# Remodelling a minibinder against a Pseudomonas Tox-PL-2 domain-containing protein

The starting design is a 92-residue minibinder that lays its strands against a mostly loop-built surface of its target, a Tox-PL-2 domain-containing protein from Pseudomonas.

Target sequence: MENICNEYGQFKCVECADAVWQECEALGLAAEYLKIDTPGERGNEKPLKLNWGLYGTLTDVTLASWMKTDRIDRSVSEATLHYGVDVNGVVYDNVFPCGIARSAWENIFCSLLELNVGVVKSTGR

Starting binder: MMTLQLFIYRGDDDLDAFKVLDVDLEDAYDAVLEVLEEIEEEYAEDEGFEVEVAVRVIRPGEPRRRQVTITLRGDNAEEAADEIIEKLEALQ

This is the structural model for those sequences.
Amino acid sequence: MENICNEYGQFKCVECADAVWQECEALGLAAEYLKIDTPGERGNEKPLKLNWGLYGTLTDVTLASWMKTDRIDRSVSEATLHYGVDVNGVVYDNVFPCGIARSAWENIFCSLLELNVGVVKSTGR
Amino acid sequence: MMTLQLFIYRGDDDLDAFKVLDVDLEDAYDAVLEVLEEIEEEYAEDEGFEVEVAVRVIRPGEPRRRQVTITLRGDNAEEAADEIIEKLEALQ
Repeated sequence: MENICNEYGQFKCVECADAVWQECEALGLAAEYLKIDTPGERGNEKPLKLNWGLYGTLTDVTLASWMKTDRIDRSVSEATLHYGVDVNGVVYDNVFPCGIARSAWENIFCSLLELNVGVVKSTGR
Repeated sequence: MMTLQLFIYRGDDDLDAFKVLDVDLEDAYDAVLEVLEEIEEEYAEDEGFEVEVAVRVIRPGEPRRRQVTITLRGDNAEEAADEIIEKLEALQ
């Protein structure tokens, strides 16, 4: 999954998640396509950020190279909307190309708006 | 049992400090107050201190991360902690 996610930079979360999902389908892996959004449509106006403090407490989690650049704006999303794919309890996205535990992924992002974590679709099969 | 995430916004996008607390509501006041006092100390008055502190509630099985916000001014940590607890008690 790392090689797939490493091709997707900032603001490419949909493309990254779609690519990981397609690979899971091709390999017959159990996967869930996840979404982080805000309740209500107007919530998409605020950026989504990484919780750097919480990230600093994690071990064995590697950020994508675009997150490590010395940029002024390292927003995960310009709107409070993000996607990832859970493969057997490990979530892959354009922020965490090597994966992060599902519970950590669900809680590692911040916004001025309330967040909702949902499942878009599941292989379940 | 509640897991609380506290984080600071200064302006629209800046996120500086972060804490995670794993407490019951009955213990939350003292835990929250300690964090707020730590924030006030880091952003002392000589910086023109006034920040928004967000408190996010995380519960197992709850997809929505409910969130409350207070303004911290450098002399109001106890008042802010009281307000946070009141707002948390109002959440389901």

Much of the recognition is directed at the target's main chain. Binder Gln5 hydrogen-bonds to the backbone of target Asn107, binder Arg56 to that of Phe109, and binder Tyr9 and Gln67 to that of Ser111 and Leu112. The binder's Phe7 and Leu15 cover target Cys110, while its loop residues Arg64 and Arg65 form salt bridges with target Glu114 and Glu106, respectively. All structures here are computer models, and the effects on binding are predicted from them rather than measured.

Each step modifies the parent sequence, meaning the best design so far.

## Step 1: Gln5Leu, Phe18Tyr and Glu52Phe

With Gln5Leu, Phe18Tyr and Glu52Phe together, the modelled interaction gets weaker, and the parent stands. Leucine cannot make Gln5's hydrogen bond from strand 1 to target Asn107, whereas Phe18 only grazes the target and Glu52 has no steady contact to lose. The variant cannot be placed reliably, so the cause stays uncertain.

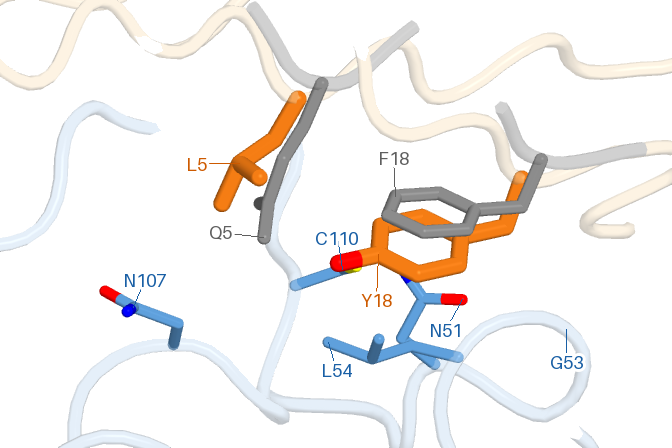
Phe18Tyr and Gln5Leu overlaid on the parent's pose, with old side chains gray, new ones orange, and target residues including Asn51, Gly53 and Asn107 blue. Only one of the repeated predictions is pictured each time, with dashes for its possible hydrogen bonds; the discussion ignores those that don't recur across predictions.

## Step 2: Tyr9Trp, Asp14Leu and Glu52Leu

The combination of Tyr9Trp, Asp14Leu and Glu52Leu is predicted to be beneficial and becomes the parent. On strand 1, Trp9 trades tyrosine's hydrogen bonds for broad packing across target Lys49, Cys110, Ser111 and Leu112. Neither acidic residue has a steady partner in the old model. Now Leu14, on strand 2, rests against target Lys49 and Cys110 and bonds through its backbone to Asp73, while Leu52, on strand 3, brushes target Leu112. This patch seems to suit nonpolar cover, though the step cannot apportion credit.

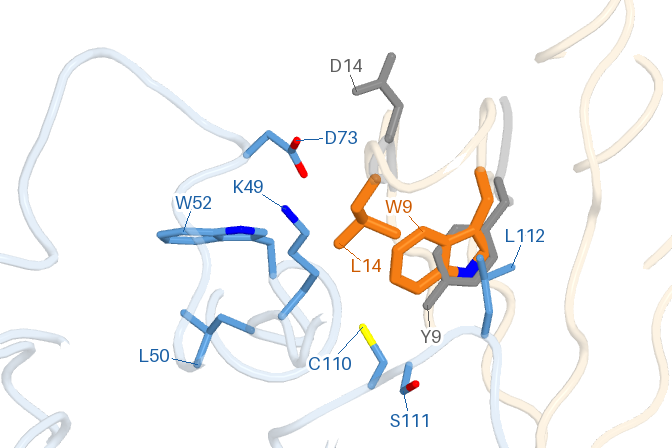
Tyr9Trp and Asp14Leu beside target Lys49, Asp73, Cys110 and Leu112.

## Step 3: Gln5Ile

Gln5Ile is predicted to be strongly deleterious and is dropped. In this parent, Gln5 hydrogen-bonds to target Asn51. Isoleucine has no polar group to do that and branches close to the backbone; either could matter, but no dependable pose emerges.

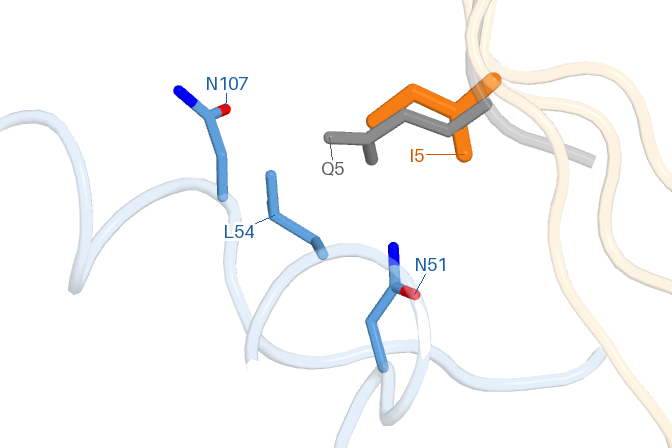
Gln5Ile near target Asn51, Leu54 and Asn107.

## Step 4: Leu14Asp

The reversion Leu14Asp makes the modelled interaction weaker, so leucine stays. Aspartate gives up the packing against target Lys49 and Cys110 and only skims Asp73, another acid. This isolates Leu14 as a contributor, probably because it covers the cysteine and the aliphatic stem of the lysine.

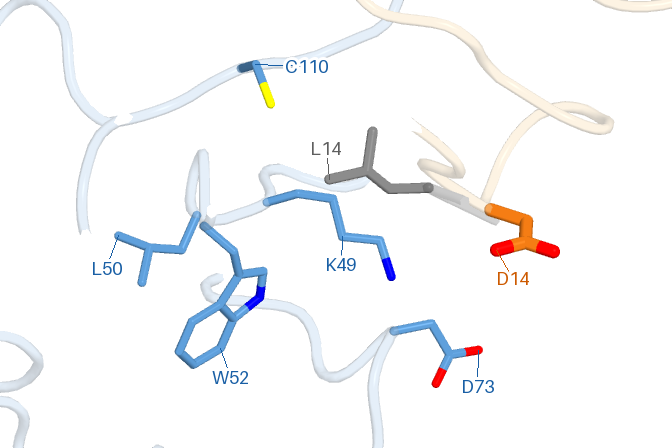
Leu14Asp with target Lys49, Asp73 and Cys110.

## Step 5: Gln67Phe

After Gln67Phe, the modelled interaction gets much weaker, and the parent is retained. From strand 4, Gln67 hydrogen-bonds to the backbone of target Ser111 and Leu112. A phenyl ring cannot satisfy those polar groups, which plausibly explains why the variant finds no convincing placement.

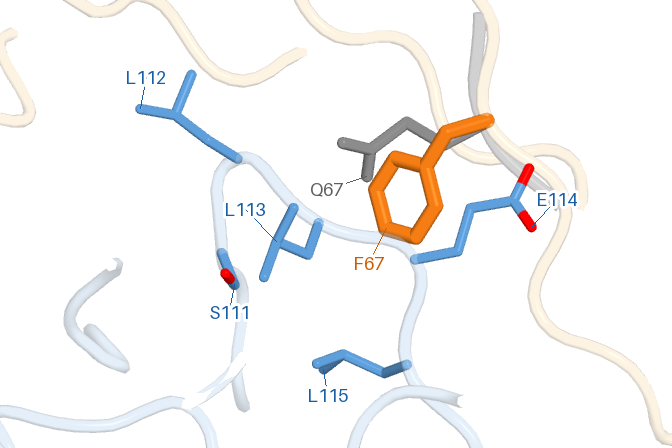
Gln67Phe overlaid on the parent's pose, alongside target Ser111 through Leu115.

## Step 6: Gln5Tyr

Gln5Tyr makes the modelled interaction stronger and is carried forward. The hydrogen bond to target Asn51 gives way to ring packing against Asn51 and Leu54, suggesting that a flat surface is worth more here than the amide. Binder Arg65 also shifts from target Leu115 toward Glu106.

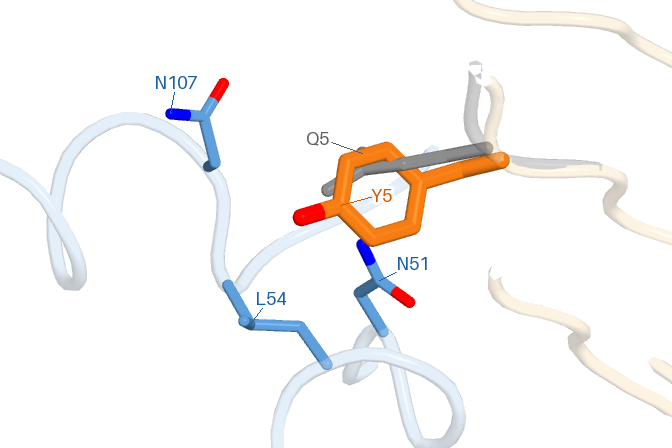
Gln5Tyr beside target Asn51, Leu54 and Asn107.

## Step 7: Tyr5Asn, Asp16Tyr and Ile58Leu

Together, Tyr5Asn, Asp16Tyr and Ile58Leu are predicted to be deleterious, and none is kept. Asn5 recovers a hydrogen bond to target Asn51 but forfeits the ring's packing. Binder position 16 loses a glancing contact with target Ile72, and position 58 remains at the fringe of target Asn107. Losing Tyr5 is the likeliest cause, although it is not isolated here.

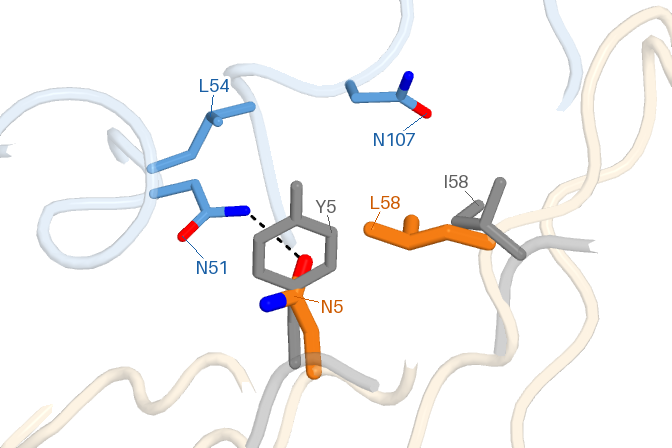
Tyr5Asn and Ile58Leu near target Asn51, Leu54 and Asn107.

## Step 8: Arg56Lys

Arg56Lys leaves the modelled interaction far weaker and is rejected. Arg56 reaches from strand 3 to the backbone of target Asn107 and Phe109. Lysine keeps the charge but yields no trustworthy pose, so the branched guanidinium's ability to bridge backbone carbonyls is probably what counts.

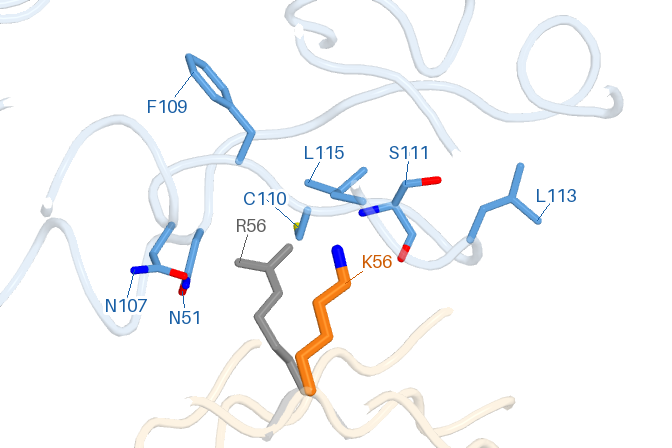
Arg56Lys overlaid on the parent's pose, with target residues including Asn107, Phe109 and Cys110.

## Step 9: Gly11Pro

The loop substitution Gly11Pro is predicted to be highly deleterious, so glycine remains. It removes only a marginal contact with target Leu112, but the effects spread: binder Asp12 loses its salt bridge to target Lys46, and binder Tyr5 and Phe7 leave target Asn51. Proline may force a loop shape that shifts the binder, and new packing by Tyr5 and Phe18 does not compensate.

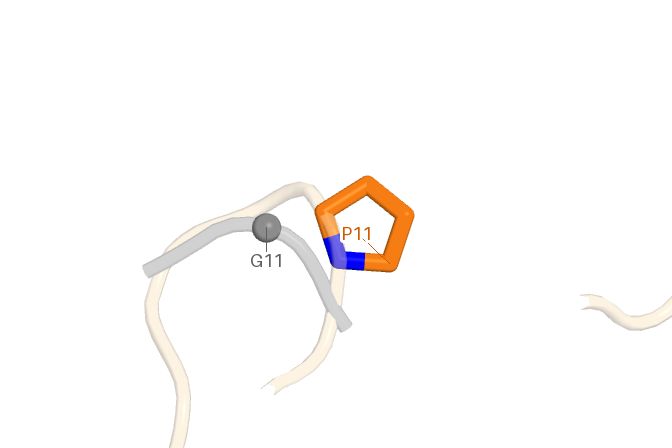
Gly11Pro with the old binder laid onto the new pose and no target residue near enough to draw.

## Step 10: Lys19Ser

With Lys19Ser, the modelled interaction gets stronger, giving a new parent. Both residues sit on strand 2 against target Gly53, and elsewhere binder Asp13 loses its packing with target Asp73. These contacts do not explain the gain.

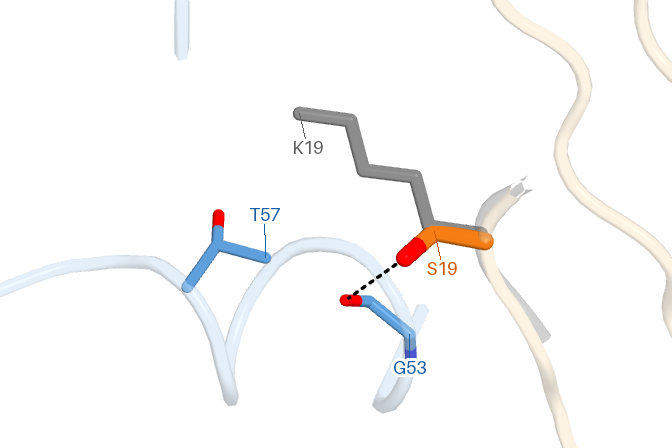
Lys19Ser beside target Gly53 and Thr57.

## Step 11: Leu14Val, Arg64Asn and Arg66Gln

Combining Leu14Val, Arg64Asn and Arg66Gln makes the modelled interaction much weaker, and the set is discarded. Valine may be too short to reach target Lys49 and Cys110, and asparagine cannot preserve Arg64's salt bridge to target Glu114, which Arg66 hardly contacts. Without a reliable pose or separate variants, blame cannot be assigned.

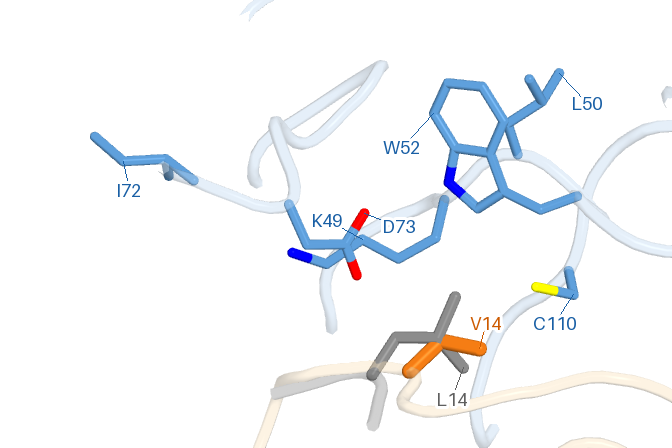
Leu14Val among target Lys49, Ile72, Asp73 and Cys110.

## Step 12: Asp13Glu, Gly48Asp and Arg66Gln

Asp13Glu, Gly48Asp and Arg66Gln are jointly predicted to be beneficial, and all enter the parent. The longer Glu13 leans on target Asp73 despite their like charges, and binder Leu14 gains contact with target Ile72. In the binder's loops, position 48 still has no steady partner and position 66 still just grazes target Glu114. The added packing may account for the gain. Binder Arg64 loses its salt bridge, which suggests that this pairing is dispensable.

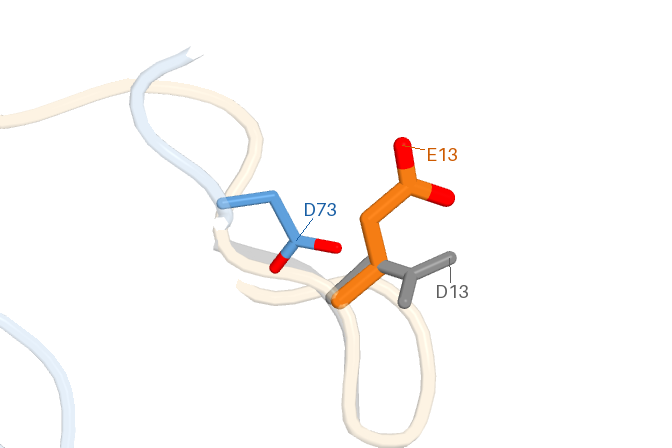
Asp13Glu next to target Asp73.

## Step 13: Tyr5Leu

Tyr5Leu is predicted to be severely deleterious and is set aside. Tyrosine now spans target Asn51, Gly53 and Leu54, whereas leucine scarcely reaches Asn51. Binder Leu14 and Ala17 also lose contacts, with target Ile72 and Asp73 and with Trp52, respectively. Hydrophobicity alone appears insufficient at position 5.

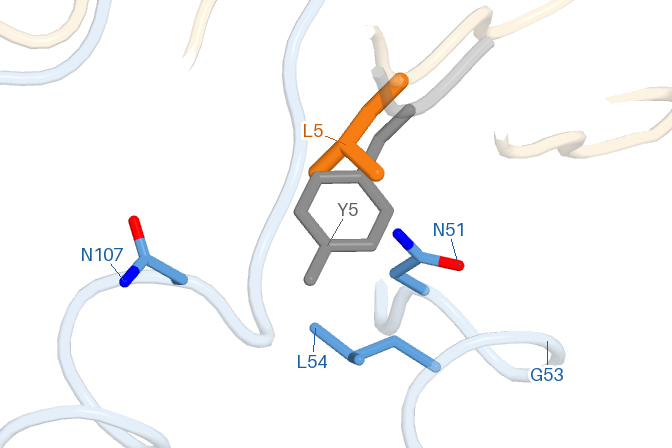
Tyr5Leu with target Asn51, Gly53 and Leu54.

## Step 14: Leu21Thr

Leu21Thr is predicted to be roughly neutral, and the parent is unchanged. Only a faint contact from strand 2 to target Thr57 disappears, consistent with a peripheral position.

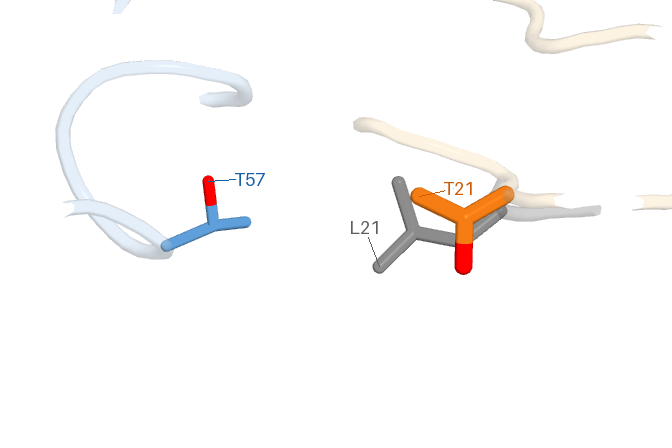
Leu21Thr near target Thr57.

## Step 15: Tyr5Asn

Made alone, Tyr5Asn renders the modelled interaction far weaker, so tyrosine stays. Asn5 again hydrogen-bonds to target Asn51, but the ring's packing goes, as do binder Ala17's contact with target Trp52 and a hydrogen bond that binder Ser19 now makes to the backbone of target Gly53. This supports the reading of step 7.

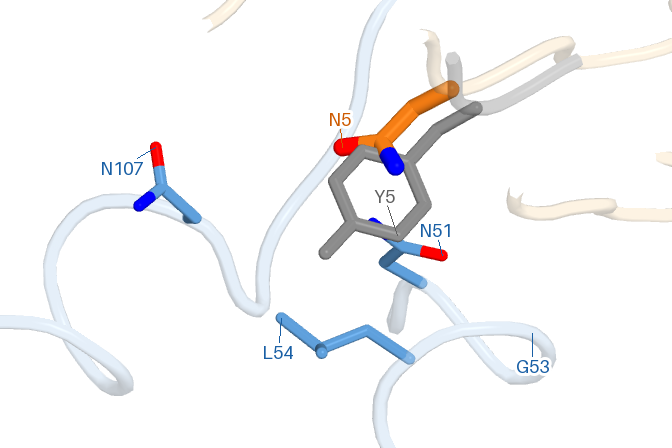
Tyr5Asn with target Asn51, Gly53, Leu54 and Asn107.

## Step 16: Tyr5Trp

Tyr5Trp is predicted to be strongly deleterious and is not adopted. Tryptophan covers the same target residues as tyrosine, yet binder Ala17 and Ser19 lose their hold on target Trp52 and Gly53. The larger ring may prop strand 2 away from that helix.

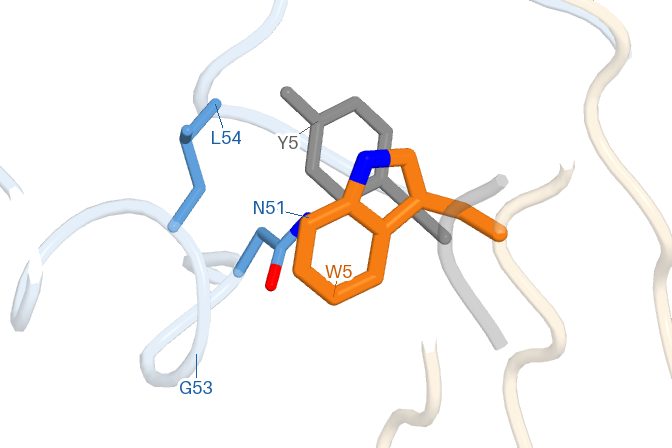
Tyr5Trp against target Asn51, Gly53 and Leu54.

## The resulting design

The best design is the parent established in step 12, carrying Gln5Tyr, Tyr9Trp, Asp13Glu, Asp14Leu, Lys19Ser, Gly48Asp, Glu52Leu and Arg66Gln. Its modelled interaction is far stronger than the starting design's, and its interface is predicted with confidence.

Final binder: MMTLYLFIWRGDELLDAFSVLDVDLEDAYDAVLEVLEEIEEEYAEDEDFEVLVAVRVIRPGEPRRQQVTITLRGDNAEEAADEIIEKLEALQ

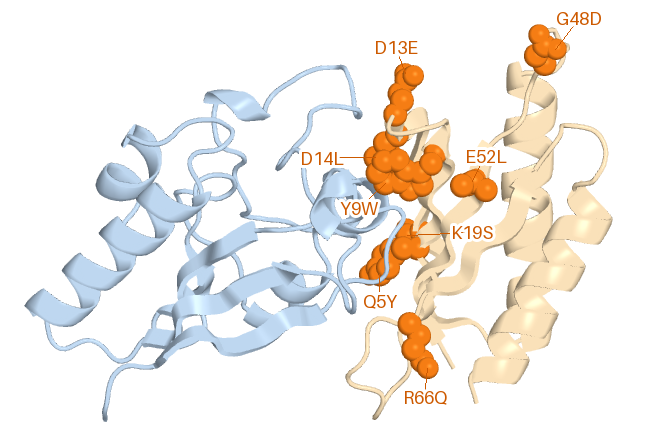
The final complex, with the target pale blue, the binder pale orange and the substituted side chains as orange spheres.

## What this target wants

The predictions favor nonpolar cover around target Cys110, flanked by hydrogen bonds to exposed backbone. Binder Phe7, Trp9 and Leu14 provide the cover, with Leu14 the only one tested alone. Binder Arg56 and Gln67 supply the hydrogen bonds, apparently needing a guanidinium and a polar side chain, respectively. Against target Asn51 and the adjoining helix, the models prefer tyrosine at binder position 5 and serine over lysine at 19.

They disfavor aliphatic, small polar or oversized replacements for binder Tyr5, as well as aspartate at 14, lysine at 56, phenylalanine at 67 and proline at 11. On this surface, a favored side chain fits its own site while letting neighboring residues stay seated.